Researcher: The target is an archaeal pyruvate kinase C-terminal domain-containing protein, with this sequence: MPKIEVVYFENGGPDNTDDALQIAKSYAEKNNIRNIICASTSGATGLKLIDSFDSEKFNLIIVTHASGFMKKNFQELLPENREKIQQKPNAKILTSIHAFSGISRSFRKSLKVHTPVEIIARMLRSVFGDGLKVCIEIVLMAADAGFITCDQDVLAIAGTGRGADTVVLIRPAYTANFLDLRVKQILCKPNTW

The starting minibinder is: SNYENEEILDEVKMRINYYLEVKDHKQARKVVKEVAEELYKKYGGRTEEIREALEELYSLLRQ

The predicted pose of the binder on its target:
């Protein structure tokens, strides 16, 4: 196994986005990883992704928030960003229920009840950082959507609040088989959170 | 407790981060101001935890 270097950003957040994308691109090209899954609420990080991964060999999956997540009848993905992403033939937009936050969010917000799935999500954010939790979440969502298969490793890219600061090599799983998911390599993440 | 404050803070940060991402800095600052006013009204005698939370929110505005 060749040695790999891991980058630990001093602080999380969007200032790390270009570095995180470059780390992901270099790793994907060196290791022939074709499936790249990236969280992007407004689409801004997604546009940077498709510019960085400009070869059509990549399968690019840009995962937004579910519609209505922030407020009723509202999708946070900006229409102009949706249009630009849709012009890229090897890019796909995934807007669906969140793996860790679907119906369970309703119980937390309305009844102040934390469900087991939300407890797992809180543990991941607290122990590993927001970006790692989101990386796991978007891979589960992409697998359940049928945009990837679970027999090949993928790169997941996510951040803290916005942008990117975490890049992870993951063996996917479906949500019904969540415990089969493997976080194999952490290529970068924040060192503080 | 810190967990209850963290959940509320997470929801507020999500809104602030959205407005910052779409470059609506006026709305982002408005969210922080409104949250600051609500926290001081509700918890006025317990200023240290409120101050730390608000410093975290203000730091987002500087990114």

Modeller: Every structure and every effect on binding here is computed, a judgement from the predicted interface rather than a measurement.

Researcher: What does E11F do, in the binder's first helix?

Modeller: The calculation shows no real preference, so the starting design stays the incumbent. Binder E11 forms salt bridges with target R105 and R108. Phenylalanine gives those up and lies against target M70 and R105, while binder Y18 picks up target T41. The new packing may offset the lost charge pairing.

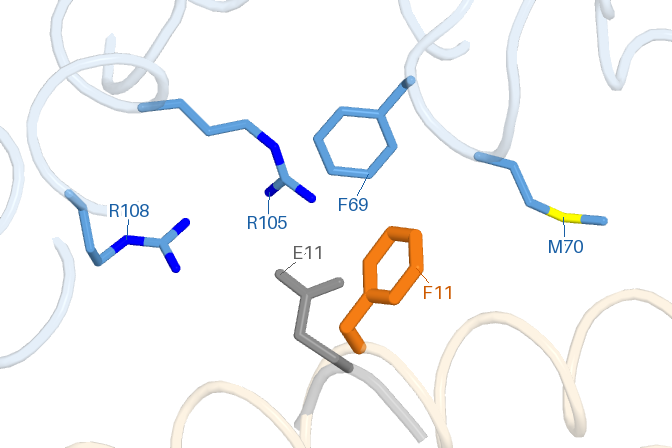
E11F near target F69, M70, R105 and R108, with the old side chain gray, the new one orange and target residues blue. The close-ups each come from a single predicted structure, whose polar contacts are dashed; a bond that most other predictions lack is treated as absent in the text.

Researcher: And Y19L, further along that helix?

Modeller: It is expected to enhance affinity, and this candidate becomes the incumbent. Binder Y19 only grazes target M70, and leucine makes no consistent contact with the target, so the contacts don't explain the gain.

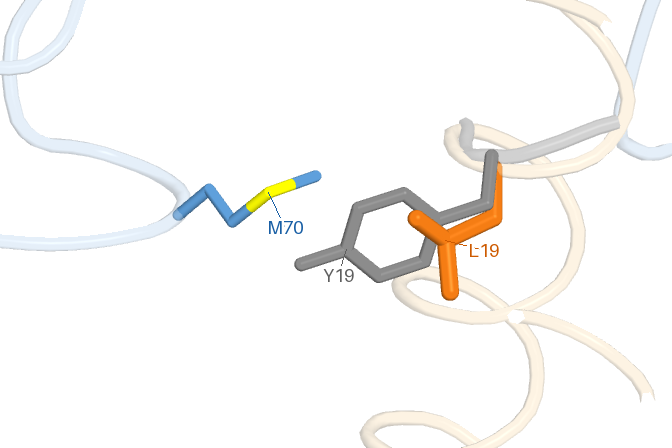
Y19L, shown with target M70.

Researcher: Suppose Y3L, E11F and N17D come together.

Modeller: The calculation strongly disfavors the combination. In the incumbent, binder Y3 rests on target H114, E11 pairs with target R105, and N17 lies against target G161 while hydrogen bonding to R162. The candidate cannot be placed reliably, so its contacts are unknown. E11F alone made little difference earlier, but no single change can be blamed here.

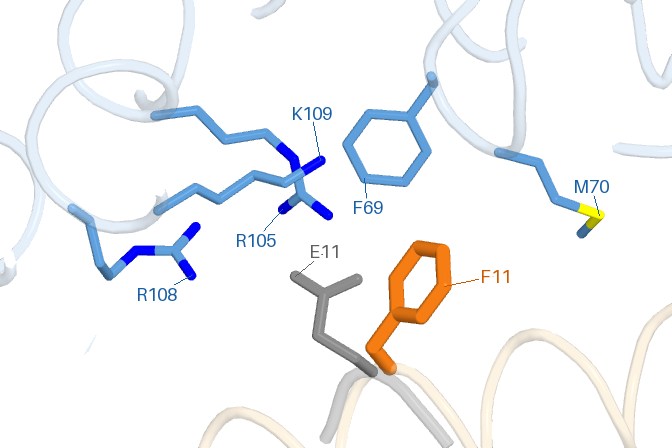
E11F from this candidate, with target F69, M70, R105, R108 and K109.

Researcher: How does Y18S fare?

Modeller: It is expected to reduce affinity sharply. Binder Y18 nestles among target T41, M70, F74 and E76, and hydrogen bonds to the E76 backbone. With serine, no dependable binding arrangement emerges. Serine keeps a hydroxyl but lacks the ring's reach and surface, so it probably leaves this partly hydrophobic site unfilled.

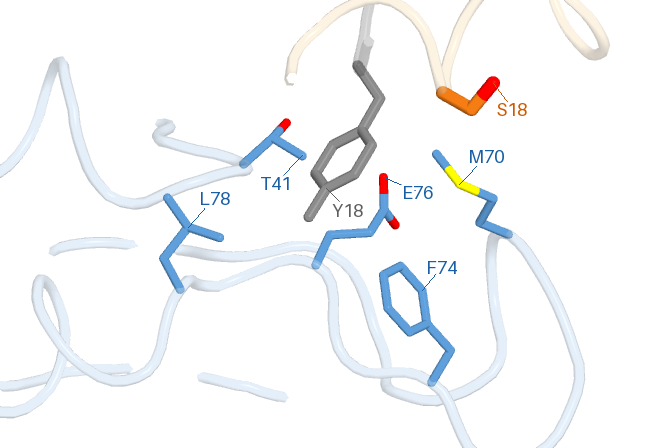
Y18S laid onto the incumbent's pose, with target T41, M70, F74, E76 and L78.

Researcher: What about E21Q, near the end of the first helix?

Modeller: That is heavily disfavored by the calculation. Binder E21 hydrogen bonds to target S42 and sits against S42 and R162, whereas the glutamine candidate's position is uncertain. Glutamine is almost the same shape but neutral, which suggests that negative charge matters beside the positive R162.

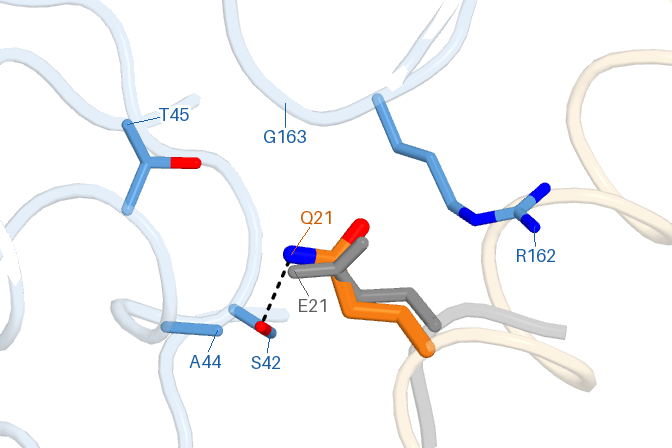
E21Q, with target S42, A44, T45, R162 and G163.

Researcher: Does Y3F alone make a difference?

Modeller: Predicted affinity is essentially unchanged, and the incumbent stays. Binder Y3, near the start of the first helix, leans on target H114. Phenylalanine keeps no lasting contact with the target, so that touch seems dispensable.

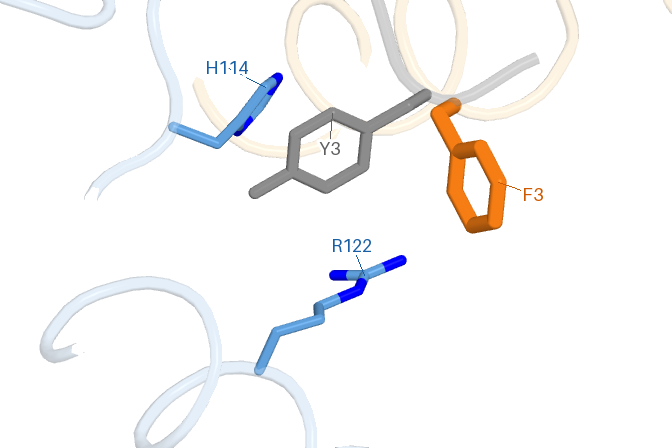
Y3F, with target H114 and R122.

Researcher: And E7D, one helical turn on?

Modeller: The calculation neither favors nor disfavors it, so it is not kept. Binder E7 lies along target R108 and hydrogen bonds to H114. Aspartate does both and adds a salt bridge with target R122. Either acid seems to suit this basic patch, and the added bridge brings no evident benefit.

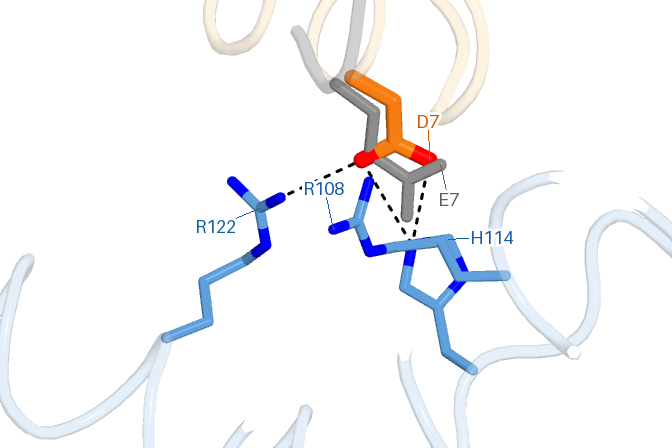
E7D, with target R108, H114 and R122.

Researcher: What happens with E7I, D10E and N17K together?

Modeller: A large loss of affinity is expected, and the complex is too uncertain to read. The changes involve binder E7 at target R108 and H114, D10 in its salt bridge with target R122, and N17 at target G161 and R162. Isoleucine cannot make E7's hydrogen bond, and lysine could be repelled by R162, while D10E keeps its charge. Their separate effects are unknown.

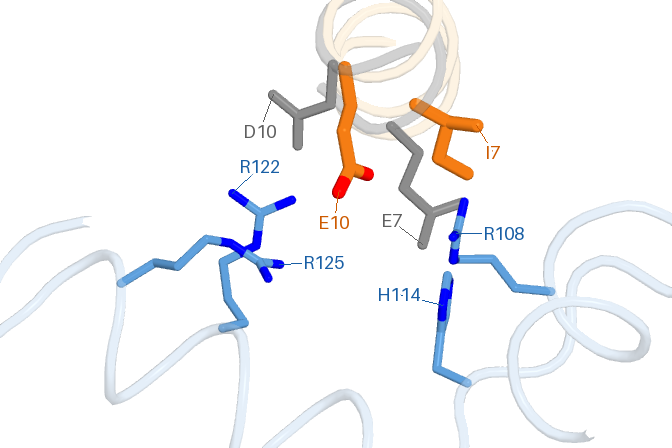
E7I and D10E laid onto the incumbent's pose, with target R108, H114, R122 and R125.

Researcher: How about E4R, E11Q and L20F?

Modeller: This set is strongly disfavored by the calculation. In the incumbent, binder E4 just brushes target K112, E11 bridges to target R105, and L20 rests against target R162. The candidate has no trustworthy placement. Losing acids and adding an arginine opposite a basic surface may hurt, though the phenylalanine could also contribute.

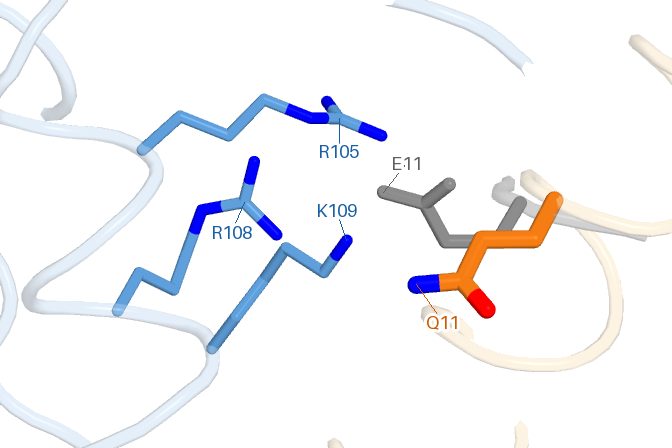
E11Q from this candidate, with target R105, R108 and K109.

Researcher: Back at position 18, what does Y18F do?

Modeller: It leaves expected affinity about level, so tyrosine stays. Phenylalanine loses target T41 and the hydrogen bond to the E76 backbone, but still meets M70, F74 and E76 and now reaches L78. Binder D10 also loses its bridge to target R122. Taken with Y18S, this suggests the ring matters much more than the hydroxyl.

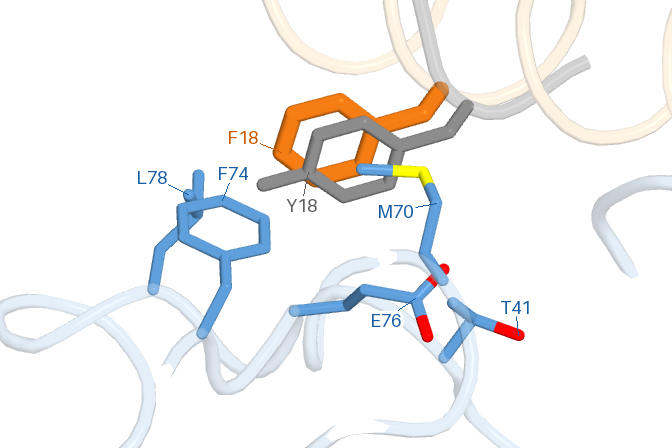
Y18F, with target T41, M70, F74, E76 and L78.

Researcher: And L20K?

Modeller: The calculation favors it, making this the new incumbent. Like leucine, binder K20 lies against target R162, but it brings two positive charges together, so the local chemistry doesn't explain the result. Elsewhere, binder R15 gains contact with target M70 while nearing the similarly charged R105, binder Y18 adds target S42, and the bridge from binder D10 to target R122 goes. The benefit may come from that wider adjustment.

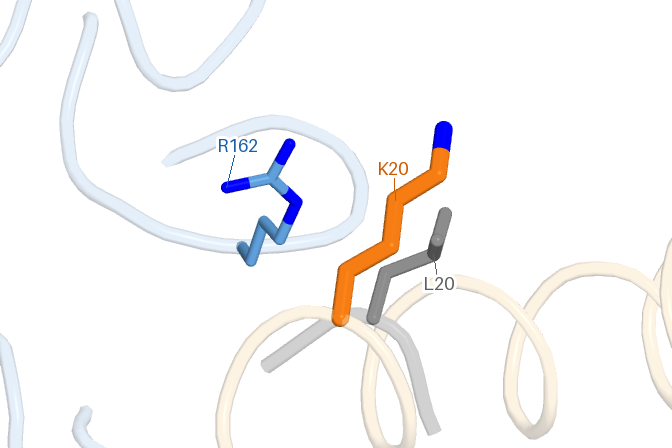
L20K, with target R162.

Researcher: What comes of Y3L, M14Q and N17D on that incumbent?

Modeller: Expected affinity hardly moves, and none is carried forward. Binder Y3 now touches target R122, and leucine touches both R122 and H114. Binder M14 sits against target F69, whereas glutamine only skims H65 and F69. D17 meets target G161 and R162 as asparagine does. Binder E11 gains a bridge to target K109, binder E34 reaches target K71, and K20's charge is no longer near R162. Gains and losses may cancel, but Y3L and N17D are evidently tolerated in this setting.

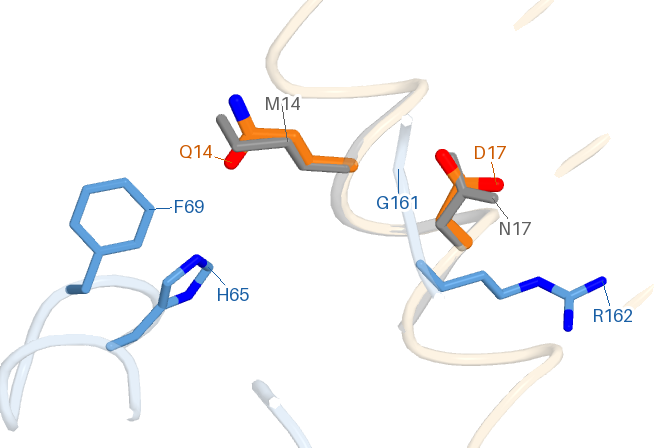
N17D and M14Q, with target H65, F69, G161 and R162.

Researcher: What about Y3E, E21D and H25N?

Modeller: Together they are expected to enhance affinity, and all pass into the incumbent. Binder E3 gives up tyrosine's contact with target R122 and finds no regular partner. D21 keeps the hydrogen bond to target S42 and the contact with R162, loses packing against S42 and A44, and forms a salt bridge with R162. In the loop after the first helix, binder N25 keeps histidine's contact with target L78 and adds a hydrogen bond to E80.

Binder E34, in the second helix, also pairs with target K71, and K20's charge no longer crowds R162. The new polar pairings are plausible contributors, but no change can be credited alone.

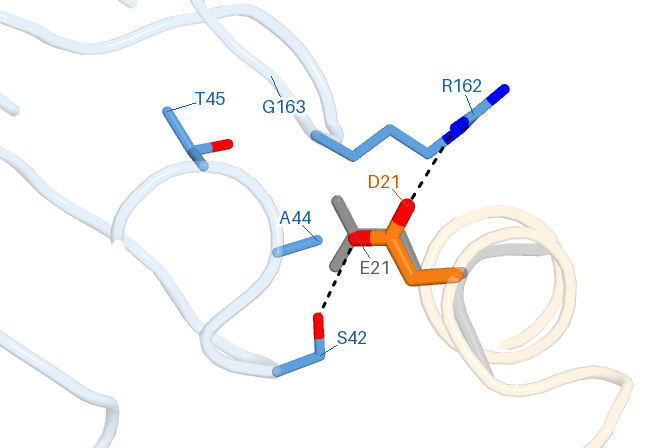
E21D from this candidate, with target S42, A44, T45, R162 and G163.

Researcher: How does N17R do?

Modeller: Affinity is expected to fall steeply. Binder N17 fits against target G161 and R162, and with arginine there is no reliable docking arrangement. A long, positive side chain may both crowd this loop and repel R162. That would fit the tolerance of aspartate in one combination and the poor showing of the candidate containing N17K.

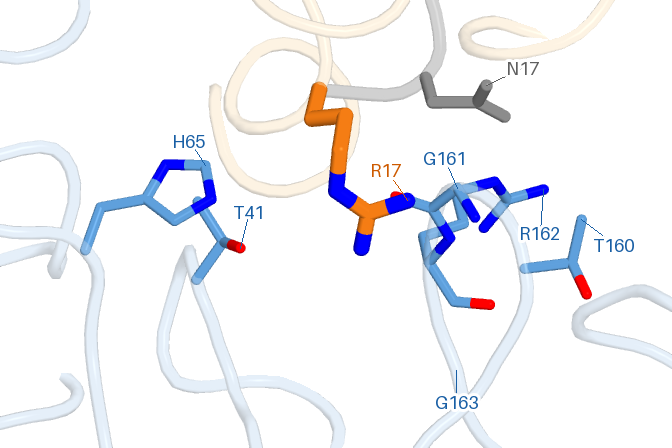
N17R laid onto the incumbent's pose, with target T41, H65, T160, G161, R162 and G163.

Researcher: And K20W?

Modeller: The calculation finds little to choose between them, so lysine stays. Tryptophan rests against target R162 as lysine does, and binder D21 gains packing against target S42. Position 20 apparently has room for bulk and does not need a positive charge.

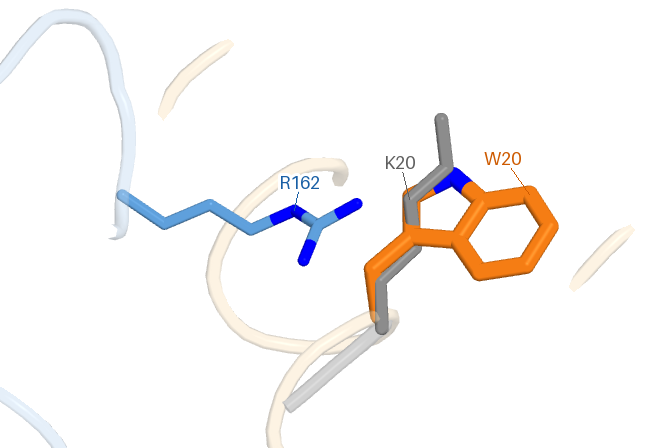
K20W, with target R162.

Researcher: Which design comes out best overall?

Modeller: The incumbent carrying Y3E, Y19L, L20K, E21D and H25N, which the calculation strongly favors over the start and places with confidence: SNEENEEILDEVKMRINYLKDVKDNKQARKVVKEVAEELYKKYGGRTEEIREALEELYSLLRQ

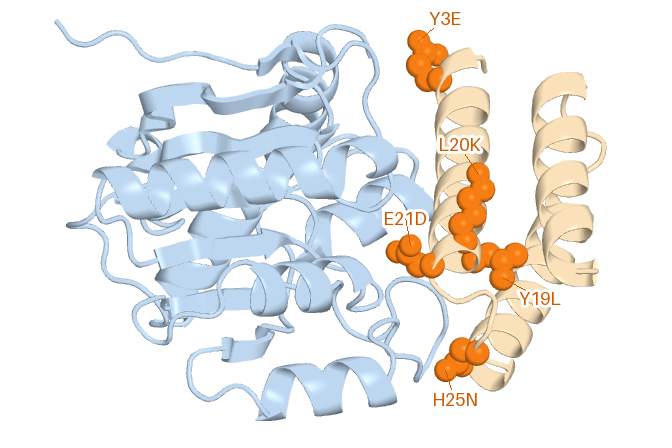
The whole final complex, with the target pale blue, the binder pale orange and side chains that differ from the start as orange spheres.

Researcher: So what does this target want from a binder?

Modeller: The predictions favor an aromatic ring at binder position 18, among target M70, F74 and E76, and an acid at 21, beside target S42 and R162, with aspartate in the best design. At 17 they favor a compact, neutral or acidic side chain against target G161 and R162. Leucine is preferred to tyrosine at 19, and lysine to leucine at 20, though tryptophan does about as well there and the reasons are unclear.

Around these, the modelled interface pairs binder E4, E7 and E11 with target K112, R108 and K109, although position 11 can tolerate phenylalanine. Binder M14 meets target F69, and V22 and N25 cover L78, with N25 hydrogen bonding to E80. The second helix offers V31, V32 and V35 to the target's M70, K71 and F74 loop, and E34 and E38 to K71, though none of these binder positions was varied.

The predictions argue against shrinking 18 to serine, neutralizing 21 or placing arginine at 17 and, less certainly, against removing acids that face the target's basic patch.